Researcher: The target is a STAS domain-containing protein from Pseudomonadota: MISCDGDRCTLQGPLTMDNVVAVLDEGSRLLPTGPRIVVDLAGVTEVDSAAVSLLLEWRRTAQRSGRKVEFANLSANLKSLAALYGVSDLLGG

The starting design is a 92-residue minibinder: GKTTYDINIKQPKIEKKPDKYKLYLLAEIKDKDSKDPPETYLFLIIVKPKKDAKVKFFKYPKYVQKAVEKVLEEIKKNGPNSMPNKKLTVEN

The predicted pose of the binder on its target:
């Protein structure tokens, strides 16, 4: 699901209620520890509200460690969900 | 974590299923005495017949767990339709 090259990670495949806990666990092992990372979502195929919850969790976890995470290439569906919950500003919209 | 946290419930989405509710609940959690900005959570809560409600997703720090417990208590008492714009307080 997650591939990282330097400070940029790409996600591939679905990001839904069925896999979000597994993807969170994978991120705890694979996400870089630098001060700023980019998570590229161009390869994410299916999303539901669990995807929004995951992105918020990664943002909080990084912030607690003094790091910033940015999300790139959000799909139209993911942007729509972020807007539905009023969190477009947090996820870069 | 500090002693008192404000919990502001914003925009829940409720999905009714034959045997359960799925509640997606946006919560801002703020340490009342801190200058740090609020933390924003999107909780998934599964409510089954006979009153059991559980947060599904993640292992949370203790102050967040206490906030979730307060939210679940409120849902049990007043139902999920009472949650829009609810403001709660919890001590850690």
């Amino acid at each position: 699901m997650i591939s990282c090259d330097g400070d940029r990670c790409t996600l591939q495949g679905p990001l839904t209620m069925d896999n979000v806990v597994a993807v969170l666990d994978e991120g705890s092992r694979l996400l870089p520890t630098g001060p700023r990372i980019v998570v590229d979502l161009a390869g994410v195929t299916e999303v539901d509200s669990a995807a929004v919850s995951l992105l918020l969790e990664w943002r909080r976890t990084a912030q607690r460690s003094g790091r910033k995470v940015e999300f790139a290439n959000l799909s139209a569906n993911l942007k729509s969900l972020a807007a539905l919950y009023g969190v477009s500003d947090l996820l870069g919209g | 974590g500090k002693t008192t946290y404000d919990i502001n419930i914003k925009q829940p989405k409720i999905e009714k299923k034959p045997d359960k509710y799925k509640l997606y609940l946006l919560a801002e959690i703020k340490d009342k005495d801190s200058k740090d900005p609020p933390e924003t959570y999107l909780f998934l809560i599964i409510v089954k017949p006979k009153k059991d409600a559980k947060v599904k997703f993640f292992k949370y720090p203790k102050y967040v767990q206490k906030a979730v417990e307060k939210v679940l208590e409120e849902i049990k008492k007043n139902g999920p339709n009472s949650m829009p714009n609810k403001k709660l307080t919890v001590e850690n």

Where do they meet?

Modeller: Every structure and binding outcome here is computed rather than measured. The site is mostly helical. The binder's third strand lies across it, with backbone hydrogen bonds from T40 to target R60 and from L42 to target S53. Binder E39 and Y41 meet target R60 and R64, while binder F57 and F58 cover a hydrophobic patch around target V20.

Researcher: What do the binder mutations Q to N at position 11 and T to P at position 40 do?

Modeller: This candidate is predicted to bind better and becomes the incumbent. Position 11 still has no steady contact, and P40 keeps threonine's contacts with target R60 and L90. Binder Y41 gains a hydrogen bond to target R60, while binder K22 leaves target M17. Neither mutation can be credited alone.

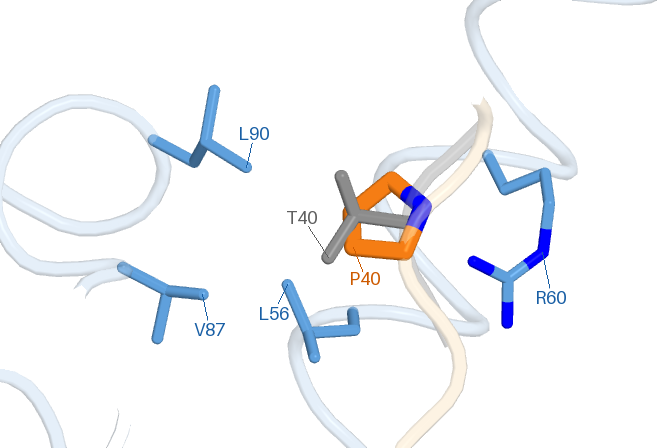
T to P at position 40 near target R60 and L90, with the old side chain gray, the new orange and target residues blue. Each close-up shows one of several predicted models, with close polar atoms joined by dashes; a bond that most other predictions lack is treated as absent in the text.

Researcher: And L to Y at position 26 with F to L at position 58?

Modeller: It is predicted to bind far worse, with no reliable pose. In the incumbent, L26 touches target V87, and F58 spreads over target V20, V21, L24 and L54. Leucine may underfill that patch, or tyrosine may crowd V87.

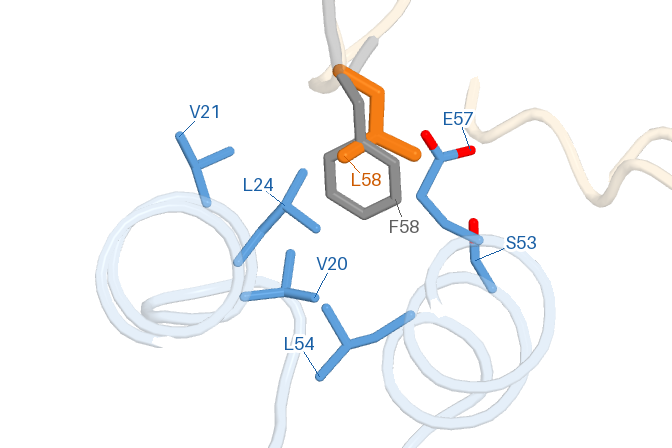
F to L at position 58 near target V20, L24 and L54.

Researcher: K to M at position 13 and Y to W at position 41?

Modeller: Predicted binding is much worse. M13 keeps target L84 but loses Y85. W41 still rests on target R60 but, lacking tyrosine's hydroxyl, no longer hydrogen-bonds to R60 or R64. Binder E39 also loses its packing on R60.

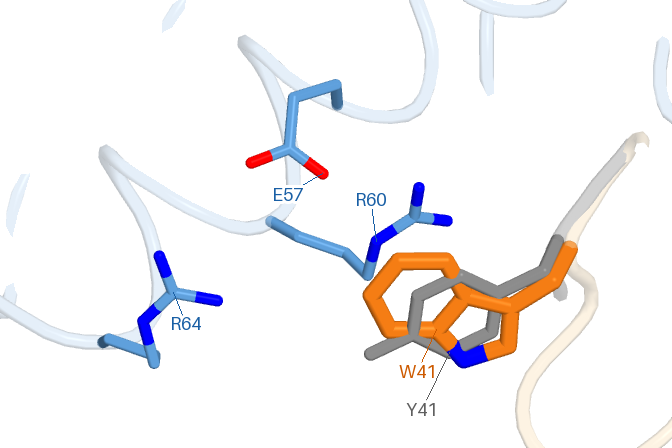
Y to W at position 41 near target R60 and R64.

Researcher: Y to R at position 41 and L to F at position 42?

Modeller: The pair is predicted to bind far worse, and its placement is uncertain. Arginine puts positive charge beside the target's arginines, and phenylalanine may overfill the space L42 occupies against target V52, S53 and Y85.

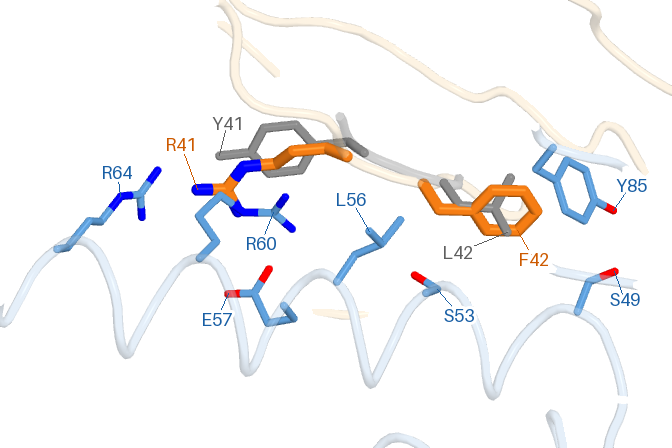
Y to R at position 41 and L to F at position 42, overlaid on the earlier pose near target S53, R60 and Y85.

Researcher: N to G at position 11 and L to V at position 88?

Modeller: This is predicted to bind much worse, without a dependable pose. Neither original residue steadily touches the target, so contacts don't explain it. Glycine might loosen the binder's first strand.

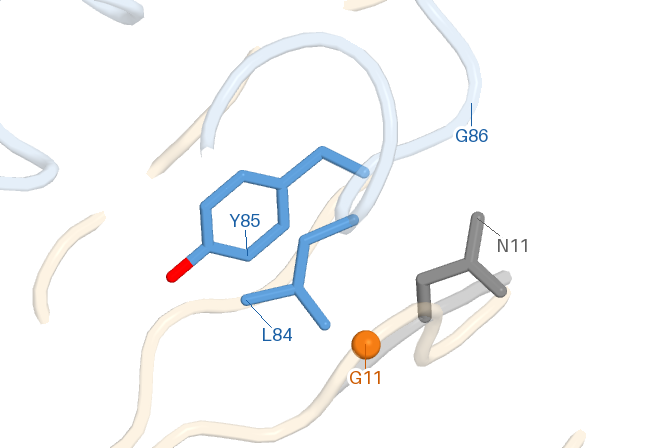
N to G at position 11, overlaid on the earlier pose near target L84 and Y85.

Researcher: Y to F at position 24 and Y to S at position 63?

Modeller: Binding is predicted to be far worse, and no clear arrangement emerges. Binder Y24 lies against target S49 and Y85, where its hydroxyl may matter. Serine is probably too short to keep binder Y63's hydrogen bond to target R64.

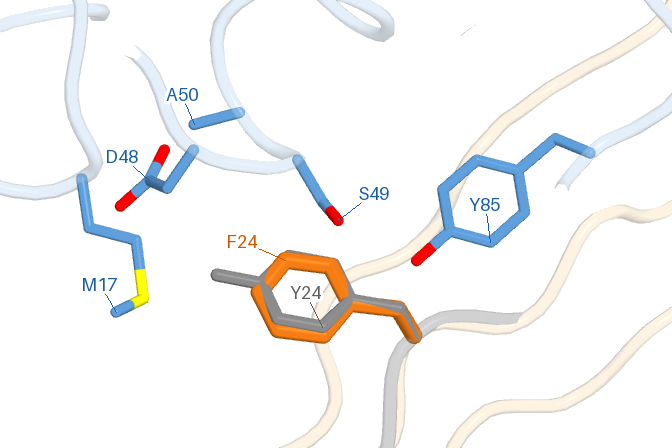
Y to F at position 24 near target S49 and Y85.

Researcher: E to K at position 39 and F to Q at position 58?

Modeller: That candidate is predicted to bind far worse and cannot be placed reliably. Lysine reverses the charge that lets E39 form a salt bridge with target R64, and glutamine offers a polar amide to a largely hydrophobic patch. Either could hurt.

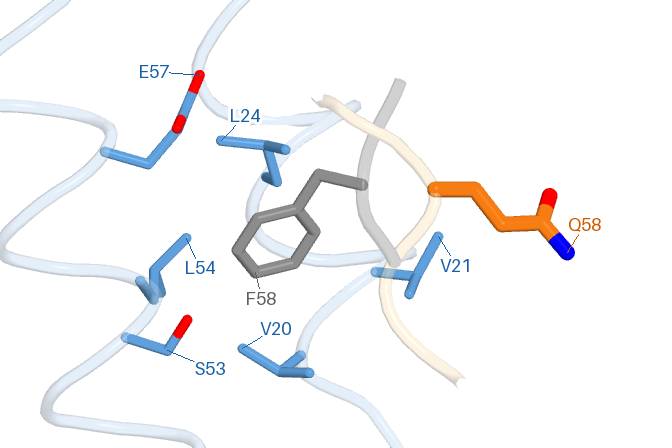
F to Q at position 58, overlaid on the earlier pose near target V20, L24 and L54.

Researcher: N to D at position 11 and Y to P at position 60?

Modeller: The prediction is much worse binding, with an unresolved pose. Binder N11 has no steady partner and Y60 only grazes target E57, so contacts say little. Proline might distort the loop near binder F58.

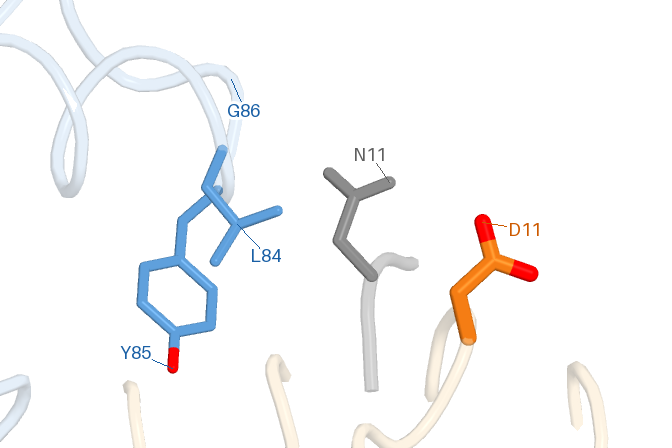
N to D at position 11 near target L84 and Y85.

Researcher: E to R at position 39 and F to R at position 58?

Modeller: It is predicted to bind far worse, with no trustworthy pose. R39 probably repels target R64, which glutamate attracts, and R58 would bring charge to the valines and leucines that phenylalanine covers.

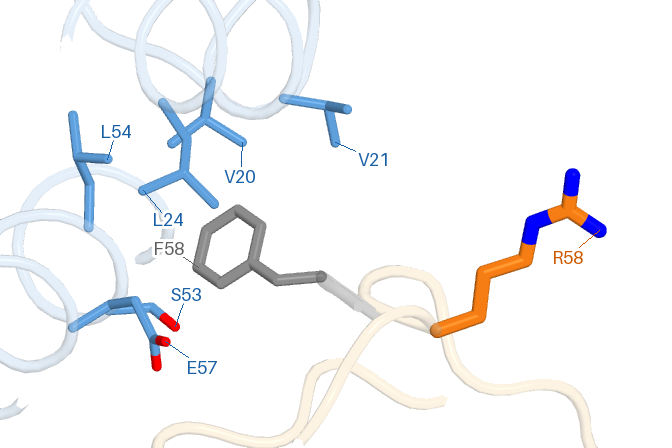
F to R at position 58, overlaid on the earlier pose near target V20, L24 and L54.

Researcher: L to Y at position 26 and Y to D at position 41?

Modeller: Much worse binding is predicted, and the geometry is uncertain. Aspartate could complement the target's arginines, but it lacks the ring that lies on R60. Tyrosine may also fit poorly against target V87.

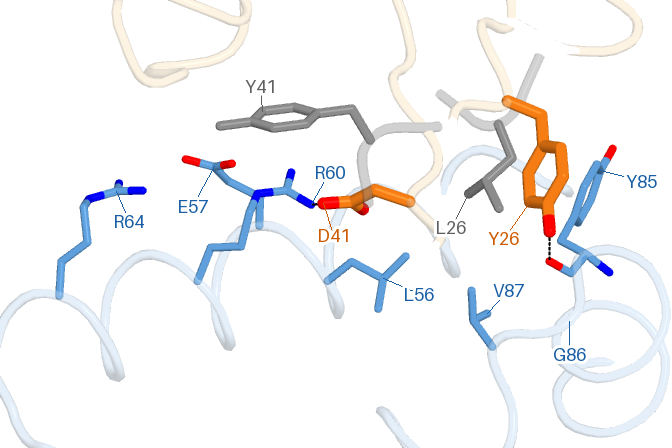
L to Y at position 26 and Y to D at position 41 near target R60, R64 and V87.

Researcher: Y to T at position 41 and L to T at position 44?

Modeller: This pair is predicted to bind far worse and finds no convincing pose. Threonine may be too short to replace either Y41 against target R60 and R64 or L44 against target M17.

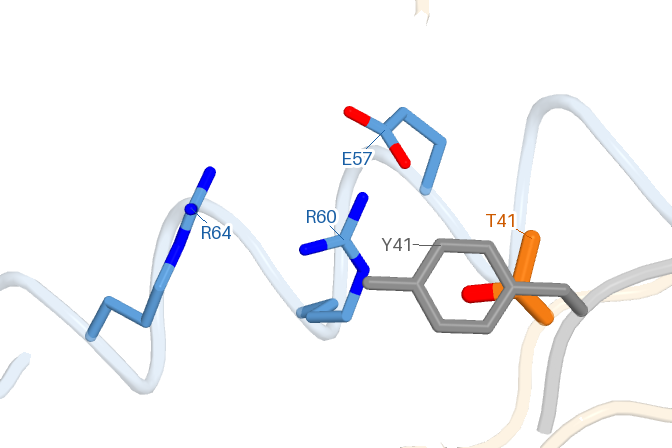
Y to T at position 41 near target R60 and R64.

Researcher: Y to K at position 24 with Y to T at position 41?

Modeller: Predicted binding is far worse, with the placement in doubt. The mutations remove the rings lying against target Y85 and R60, probably sacrificing broad, flat packing surfaces.

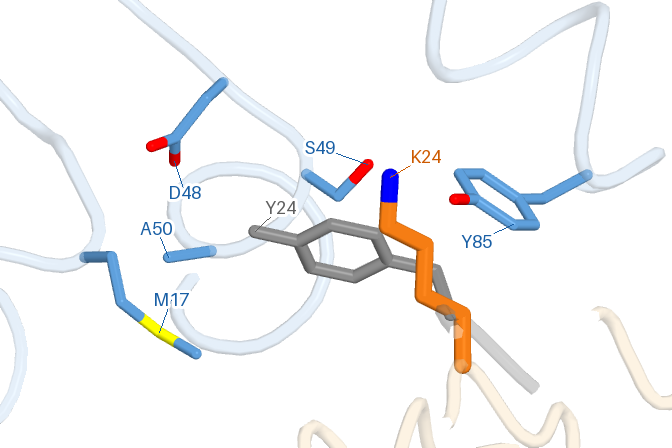
Y to K at position 24 near target S49 and Y85.

Researcher: N to L at position 11 and Y to F at position 60?

Modeller: The candidate is predicted to bind much worse. Position 11 still lacks steady contact, and F60 just brushes target S53 as well as E57. Binder P12 picks up target Y85, while binder F58 loses target E57. These small shifts don't explain so large a drop.

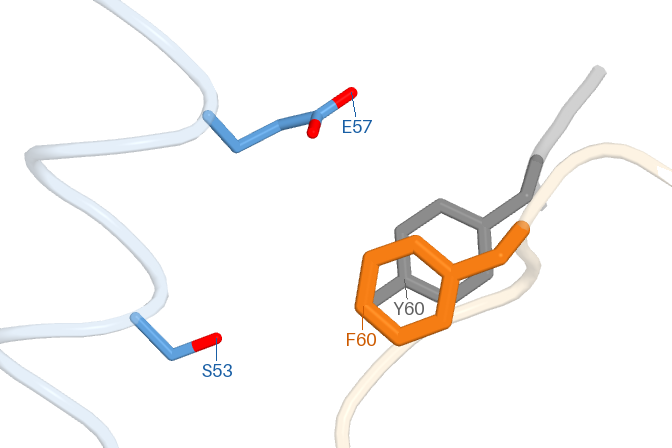
Y to F at position 60 near target S53 and E57.

Researcher: Y to K at position 24 and E to Q at position 39?

Modeller: It is predicted to bind far worse, with no settled pose. Flexible lysine probably substitutes poorly for the ring against target Y85, and neutral glutamine cannot keep the salt bridge to target R64.

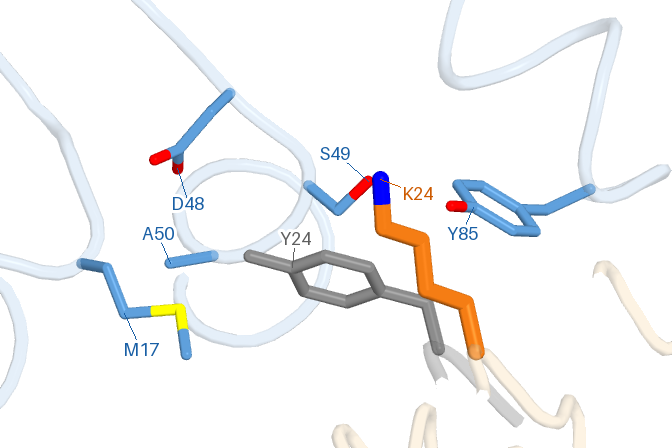
Y to K at position 24 near target M17, S49 and Y85.

Researcher: P to Y at position 12 and P to T at position 40?

Modeller: This candidate is predicted to bind far better and becomes the incumbent, retaining N11. Y12, like the proline, makes no steady contact. T40 keeps target R60 and L90 and adds L56. Binder N11 now hydrogen-bonds to the backbone of target L84, binder F57 takes over target S49 from binder L42, and Y41 loses its hydrogen bond to target R60. Replacing proline may let the first strand position N11 better, though the mutations aren't tested separately.

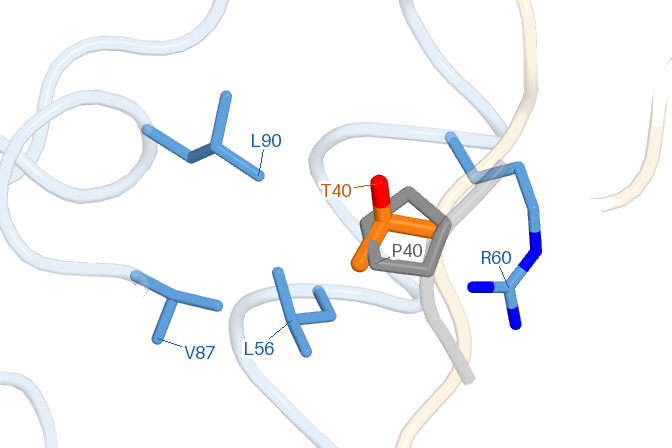
P to T at position 40 near target L56, R60 and L90.

Researcher: Y to L at position 41 and F to Q at position 58?

Modeller: Against the new incumbent, it is predicted to bind far worse. L41 still touches target R60 but loses the hydrogen bond to R64. Q58 trades broad hydrophobic packing for a hydrogen bond to target S53, and binder T40 loses its backbone bond to R60. New contacts from binder K22 and Y24 to target M17 apparently don't compensate.

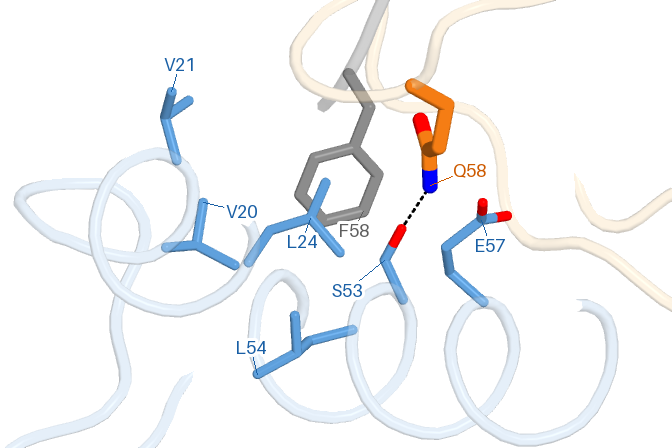
F to Q at position 58 near target L24, S53 and L54.

Researcher: L to W at position 26 and T to F at position 40?

Modeller: Binding is predicted to be much worse, with no credible pose. Large rings may not fit where L26 meets target V87 and T40 meets target L56 and L90.

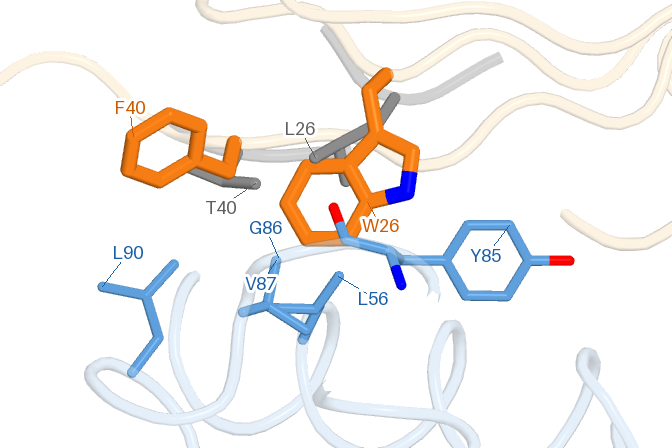
L to W at position 26 and T to F at position 40, overlaid on the earlier pose near target L56, V87 and L90.

Researcher: E to L at position 39 and L to F at position 42?

Modeller: That pair is predicted to bind far worse, and its pose is unreliable. Leucine gives up the salt bridge to target R64, while phenylalanine may crowd target V52 and Y85, disturbing the backbone bond to S53.

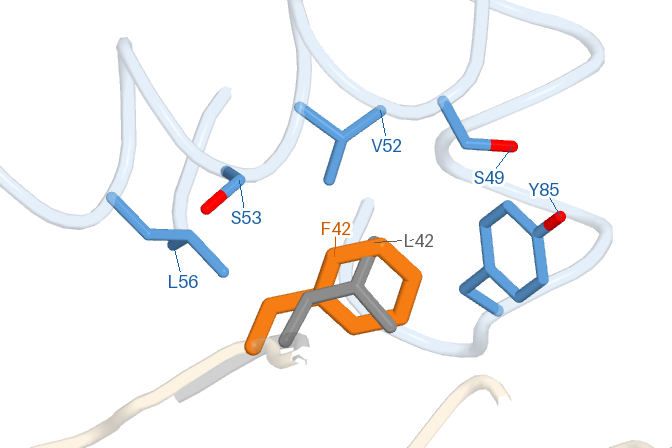
L to F at position 42 near target V52, S53 and Y85.

Researcher: Which design is best overall?

Modeller: The incumbent carrying Q to N at position 11 and P to Y at position 12, with T40 restored, is predicted to bind far better than the start and has a confidently modelled interface: GKTTYDINIKNYKIEKKPDKYKLYLLAEIKDKDSKDPPETYLFLIIVKPKKDAKVKFFKYPKYVQKAVEKVLEEIKKNGPNSMPNKKLTVEN

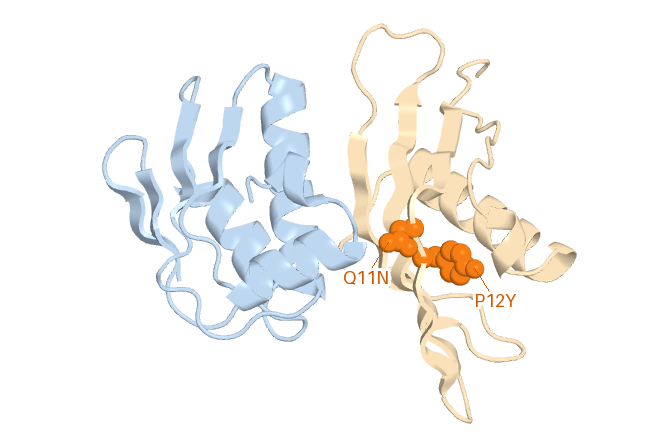
The final complex, with the target pale blue, the binder pale orange and side chains that differ from the start as orange spheres.

Researcher: What does this target want from a binder?

Modeller: Mutations come in pairs here, so individual preferences are inferences. The predictions favor acidic E39 and aromatic, hydrogen-bonding Y41 facing target R60 and R64, with modestly sized T40 and L42 supplying backbone hydrogen bonds. They favor phenylalanines at binder positions 57 and 58 over the hydrophobic patch, Y24 against target Y85, and leucines at 26 and 44 against target V87 and M17. Binder N11, with Y12 beside it, reaches the backbone of target L84. They disfavor losing the acid at 39, replacing the tyrosines at 24 or 41, adding bulk at 26, 40 or 42, and putting smaller, polar or charged side chains at 58.